Sulfur reduction protein DsrE from Sulfobacillus posed a problem of mixed chemistry. At the site in question, acidic side chains lay among lysines, nonpolar groups and accessible backbone, so a nanobody had to reconcile charge, shape and hydrogen bonding on one surface. All structures and outcomes here were computed, with each verdict resting on a model of the complex and none on an experiment.

Target sequence: MAKLLVLIVSGPNDPAKVKAGLGFSIVSQQSEQVDDVKICFFADGVEVLAPGAIQPFESLIHKVQELGIFTMACQLHAEQKHLDDVIRKEQPTIDLHYVGEDLVKALTEGYQFVSF

Starting nanobody: EVQLVESGGGLVEAGGSLRLSCVASGLTSDNHVMAWFRQVPGQEREFVSHILWRYGSAYYADSVKGRFTISRDNAKNAMYLQMNELKPDDTAVYYCAAVVKKKRPVTDPDAYDFWGQGTQVTVSS

Here is the predicted structure of the unmutated complex.
Amino acid sequence: MAKLLVLIVSGPNDPAKVKAGLGFSIVSQQSEQVDDVKICFFADGVEVLAPGAIQPFESLIHKVQELGIFTMACQLHAEQKHLDDVIRKEQPTIDLHYVGEDLVKALTEGYQFVSF
Amino acid sequence: EVQLVESGGGLVEAGGSLRLSCVASGLTSDNHVMAWFRQVPGQEREFVSHILWRYGSAYYADSVKGRFTISRDNAKNAMYLQMNELKPDDTAVYYCAAVVKKKRPVTDPDAYDFWGQGTQVTVSS
């Protein structure tokens, strides 16, 4: 059975790619051929989670949460964009941390990486 | 064999607090979800909160957000629900539930394979 890590690297100015990544995560989690799905907002993708930017994606993010898909965001990139405090406050269901070791661990656990 | 045992229910005055516990045995997965549901007679089971066990990530129903806190203790294989500012509307049987394979929305009781026997919480006005 496949294990999937979806990197959302596109920001809110490319909504088609962001929505595609979230939608594929949802479809994949519901597939009998996929054992687990993780999502990581990475690079410009952390901007999706900011107030004022998140609205076009809220229904998809809600579905992701309903399916219990583990969702993390890179703290380093959020800090560089001065978004870490507001994301932590406004998006408590998203695990904001320094994700590098988690990404390496997912790789060694056989997760297939797909970026959007 | 997976077994879930709830405890900590009781009678409490409105505005009071209770802490529910659920001790799990037989779960061997490192990627399971545990949840609290509640049920009033004649109604469907209502989602309260869930926790992604591996990561500690929590999610809450709107009706309990800010008042209830879910947590876990990996060493004891135990999940907790701290319930503050209790209201008469919180009166229900509270169930612990678990699932290993997340194919349905984890806010849906049909997603869960394993259930405890329930613990009664009664909030008097």

Residues are numbered sequentially along each chain, not by an antibody scheme. In the starting design, the first baseline, the binder's CDR2 loop lay against target K38, G68 and F70, while CDR3 reached from target Q29 and D36 across to E66 and L67.

## Candidate 1

R54→I, in CDR2, was predicted to impair binding severely. The binder's arginine had sat near target K38, an apparently unfavorable pairing of positive charges. Yet isoleucine, which removed that pairing, left no reliably placed complex, suggesting that arginine supplied something a branched hydrocarbon could not.

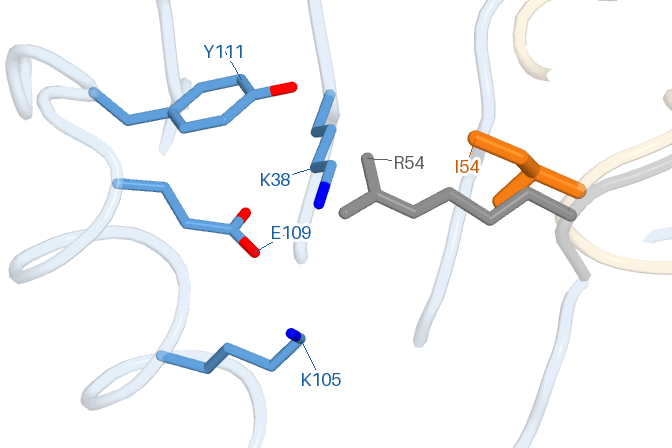
R54→I near target K38, K105, E109 and Y111, with the old side chain in gray, the new one in orange and target residues in blue. The close-ups each come from a single predicted structure, whose polar contacts are dashed; the description keeps to bonds found in a majority of the models.

## Candidate 2

L52→P, also in CDR2, gave a much poorer predicted binder. Leucine had rested against target G68 and F70, and with proline the model found no dependable arrangement. Proline has a shorter reach and constrains the backbone, either of which could have disturbed this nonpolar contact.

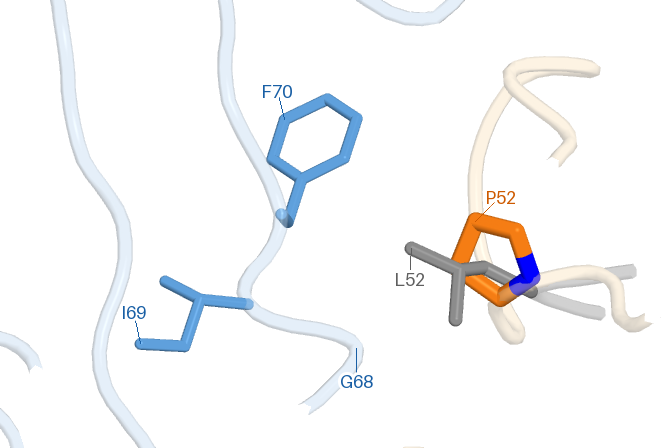
L52→P beside target G68, I69 and F70.

## Candidate 3

With A58→Y, the nanobody was predicted to bind more weakly. This CDR2 alanine had only grazed target T93, and the variant's position was uncertain. The bulky ring may have crowded the loop, but the contacts did not establish a cause.

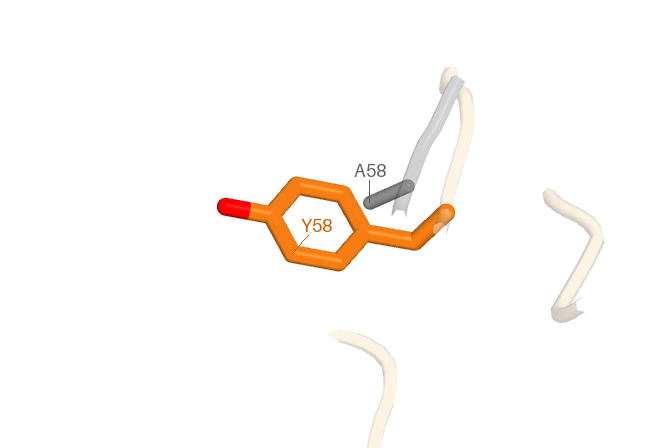
A58→Y, with no target residue near enough to be drawn.

## Candidate 4

R54→T made a far poorer predicted binder. Threonine removed the positive charge near target K38 while remaining polar, but no trustworthy complex emerged. A short polar side chain was apparently no replacement for arginine.

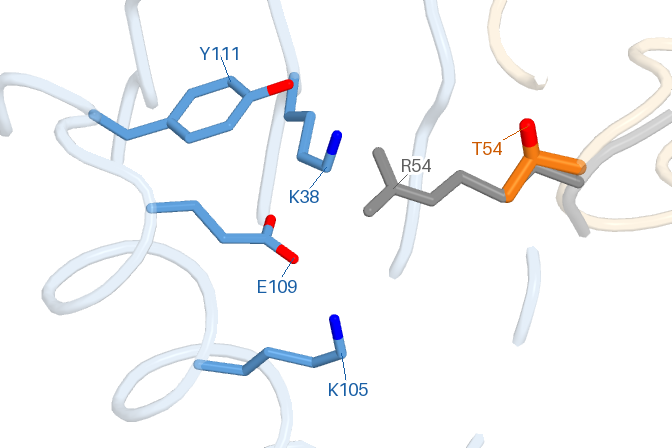
R54→T near target K38, K105, E109 and Y111.

## Candidate 5

N31→L, in CDR1, was predicted to weaken binding greatly. Asparagine had made only glancing contact with target D36, and the leucine variant could not be placed with confidence. A purely hydrocarbon side chain may have been a poor neighbor for the carboxylate.

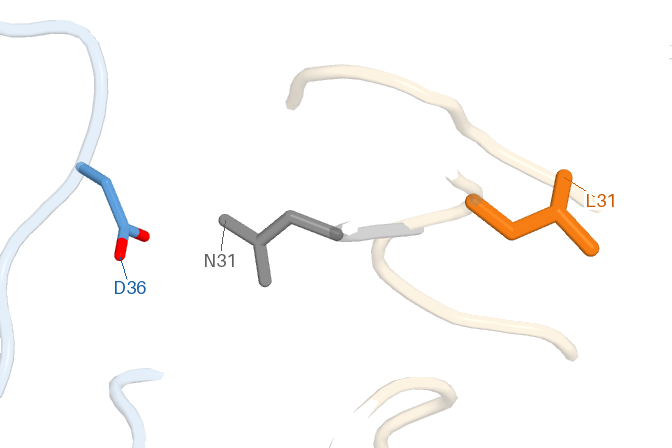
N31→L beside target D36, with the variant overlaid on the baseline's pose.

## Candidate 6

P105→L, in CDR3, left predicted binding essentially unchanged. Proline had packed against the target's helical E66 and L67. Leucine kept those contacts and reached target K63, while binder K103 settled against target Q30. The extra contact brought no evident advantage, and proline stayed.

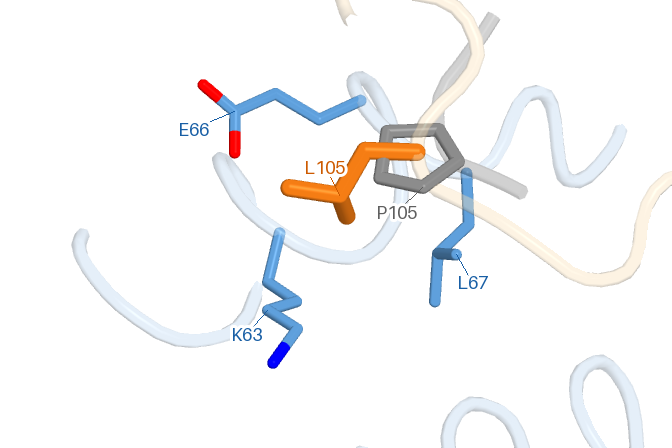
P105→L beside target K63, E66 and L67.

## Candidate 7

Y55→R, in CDR2, was predicted to bind much more weakly. Tyrosine had hydrogen-bonded to target K38 and packed against both K38 and F70. Arginine yielded no convincing complex, plausibly because it removed the aromatic ring and brought another positive charge toward the lysine.

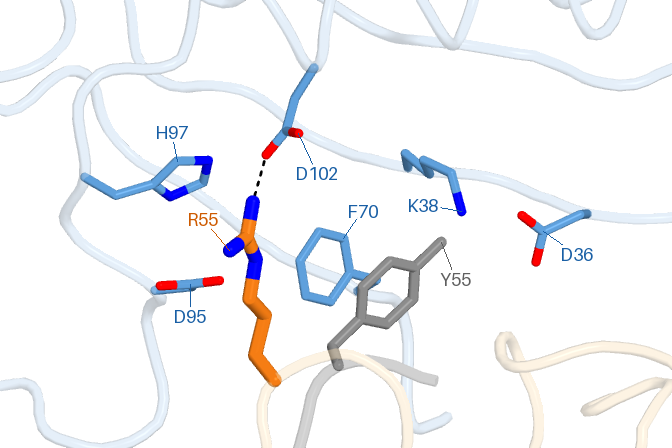
Y55→R among target D36, K38, F70, D95, H97 and D102.

## Candidate 8

P105→R made no appreciable difference to predicted binding. Arginine traded proline's packing on target E66 and L67 for a salt bridge with E66, and binder Y59 gained a hydrogen bond to target H62. The position seemed tolerant of quite different chemistries, and the baseline stood.

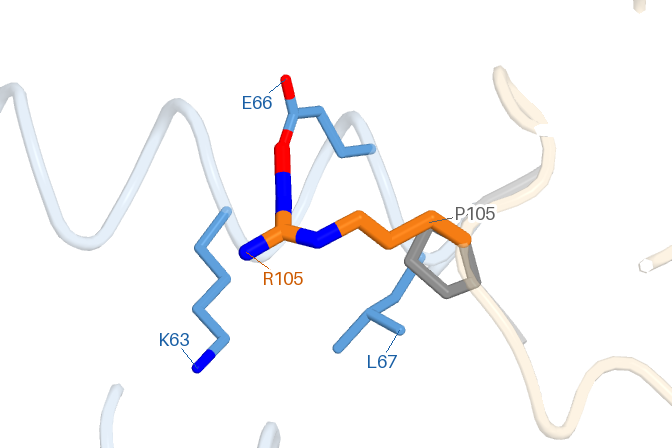
P105→R beside target K63, E66 and L67.

## Candidate 9

R54→G was predicted to impair binding, though less drastically than isoleucine or threonine. Removing the side chain near target K38 again left the complex unresolved. All three replacements lacked arginine's length and charge, which might have mattered on a surface that also carried acids.

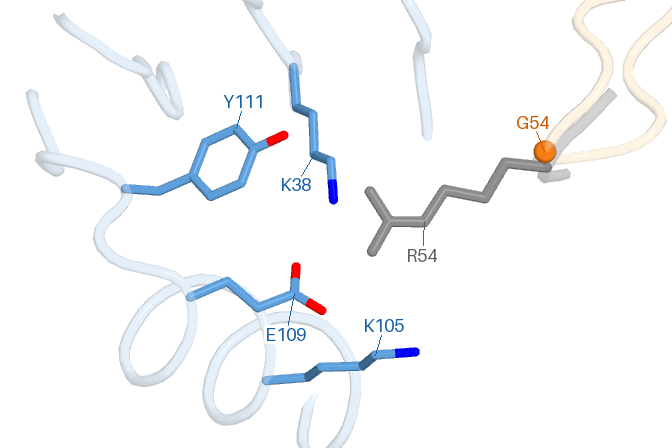
R54→G near target K38, K105, E109 and Y111.

## Candidate 10

L52→N produced a far poorer predicted binder. With an amide replacing the leucine that had covered target G68 and F70, the model settled on no reliable orientation. Together with the proline result, this suggested a need for leucine's nonpolar bulk.

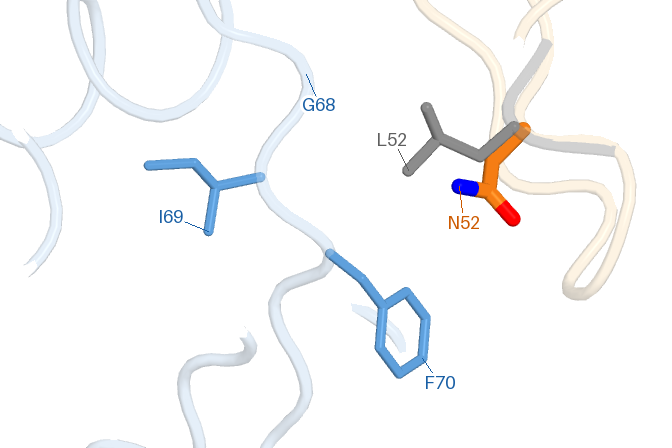
L52→N beside target G68, I69 and F70, with the variant overlaid on the baseline's pose.

## Candidate 11

K102→R, in CDR3, was predicted to improve binding and became the baseline. Lysine had formed a salt bridge with target D36 and a hydrogen bond to the G68 backbone, while its own backbone bonded to target Q29. Arginine instead hydrogen-bonded to the backbones of both L67 and G68 and packed against L67, a role suited to its broad guanidinium group.

The whole nanobody also shifted. Binder N31 gained a hydrogen bond to the target's D35 backbone, and binder R54 formed a salt bridge with D35 and packed on D36. Binder Y59 lost its packing on target Q65, as did P105 and V106 on target L67. The benefit may therefore have come partly from repositioning.

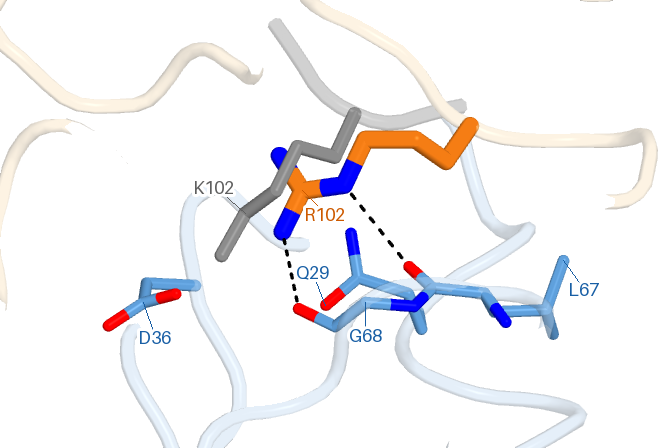
K102→R among target Q29, D36, L67 and G68.

## Candidate 12

Adding H50→F, in CDR2, gave a better predicted binder, and it was carried forward. Histidine had made no consistent target contact, and phenylalanine only brushed target Q65 and G68. Binder K103 gained a backbone hydrogen bond to target Q30 and packing against E32, while binder R54 lost its packing on D36 and R102 its bond to G68. With so little direct contact, the ring may have acted by shaping the neighboring loops.

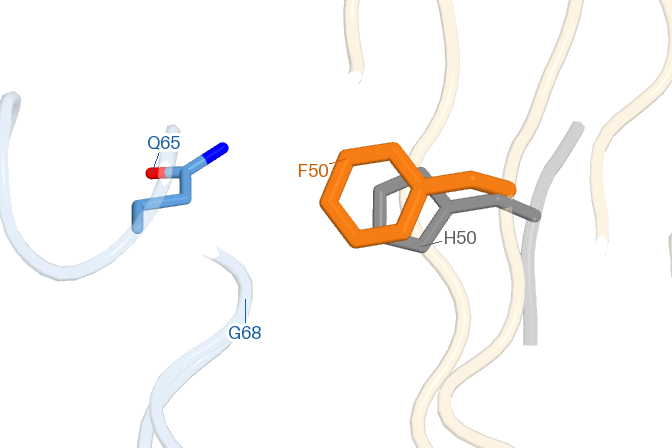
H50→F near target Q65 and G68.

## Candidate 13

With N31→Y, the nanobody was predicted to bind more tightly, and this became the baseline. Asparagine had bonded to the target's D35 backbone and packed on D36. Tyrosine gave up that bond but lay across target K3, D35 and D36. Binder R54 gained a salt bridge with target E109 and lost one with D36, binder Y55 packed onto D36, and binder K101 bonded to the target's E32 backbone.

Tyrosine's broad ring and polar tip probably suited this charged patch. Leucine offered neither, although it had been tried on an earlier baseline.

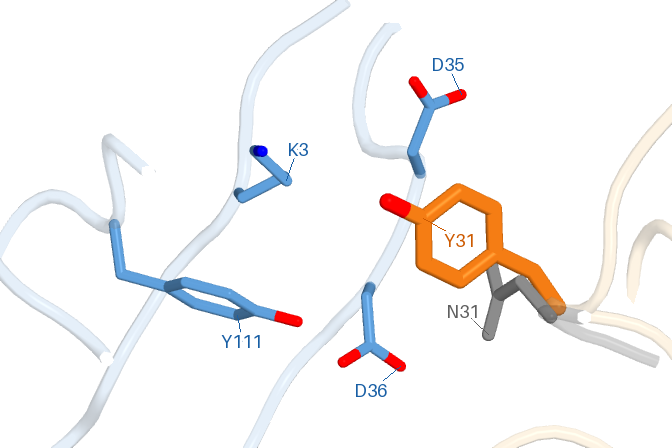
N31→Y beside target K3, D35, D36 and Y111.

## Candidate 14

Y31→H was a poorer predicted binder, so tyrosine stayed. Histidine still packed on target D35 and D36 but no longer reached K3. Binder Y55 lost its packing on D36, and binder R54 again lay near target K38. Binder R102 gained a salt bridge with D36, evidently without making up the difference. A polar ring alone seemed insufficient, pointing to the value of tyrosine's reach.

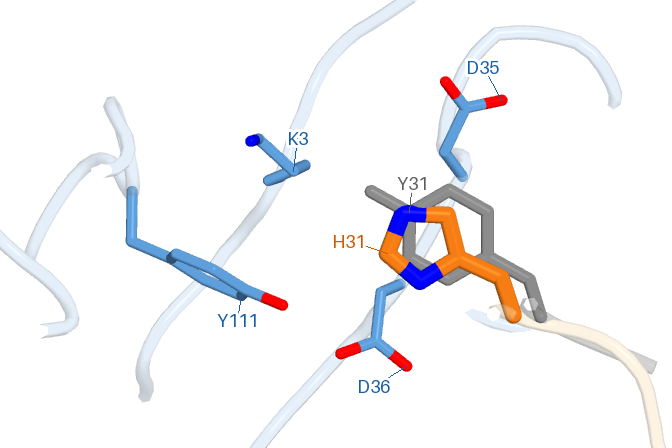
Y31→H beside target K3, D35, D36 and Y111.

## Candidate 15

Y59→L, in CDR2, left predicted binding about level and was not adopted. Tyrosine had packed on target T93, whereas leucine made no lasting contact, so that interaction probably contributed little.

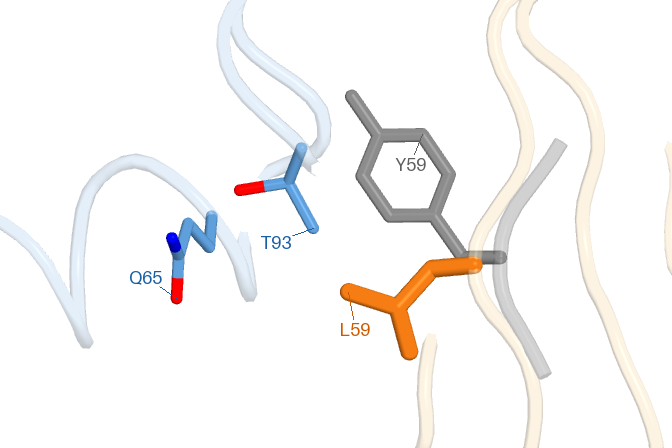
Y59→L near target Q65 and T93.

## What the site favored

The best design combined K102→R, H50→F and N31→Y. It was predicted to bind far more tightly than the starting nanobody, with a confidently modelled interface.

Final nanobody: EVQLVESGGGLVEAGGSLRLSCVASGLTSDYHVMAWFRQVPGQEREFVSFILWRYGSAYYADSVKGRFTISRDNAKNAMYLQMNELKPDDTAVYYCAAVVKRKRPVTDPDAYDFWGQGTQVTVSS

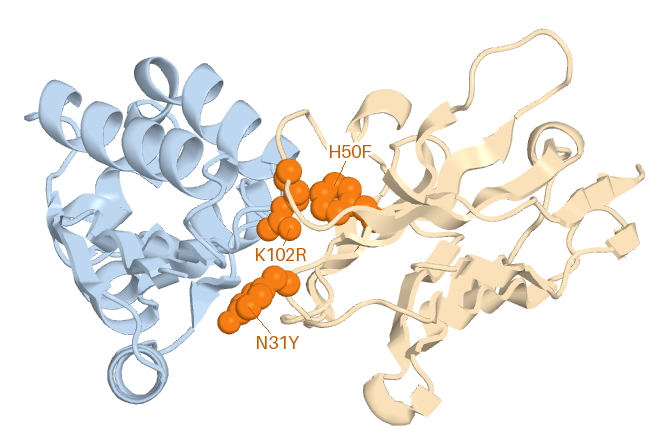
The final complex, with the target in pale blue, the binder in pale orange and the side chains changed from the start as orange spheres.

The predictions favored a nonpolar and aromatic center, with binder L52 on target G68 and F70, and binder Y55 packed on D36, K38 and F70 and hydrogen-bonded to D36. Beside it, they favored tyrosine at binder position 31, spanning target K3, D35 and D36, and phenylalanine at 50, perhaps as indirect support.

Long basic side chains supplied much of the polar interface. Binder R54 paired with target E109, and R102 bonded to Q29 and the L67 backbone. Binder K101 and K103 paired with target D35 and E32, respectively, and V106 joined E66 backbone to backbone, although these three were never varied. Binder positions 59 and 105 tolerated the substitutions tried.

The predictions argued against proline or asparagine at 52, arginine at 55, tyrosine at 58, and leucine or histidine at 31. They also argued against replacing R54 with a shorter, neutral residue, even where a neighboring like charge made it look misplaced.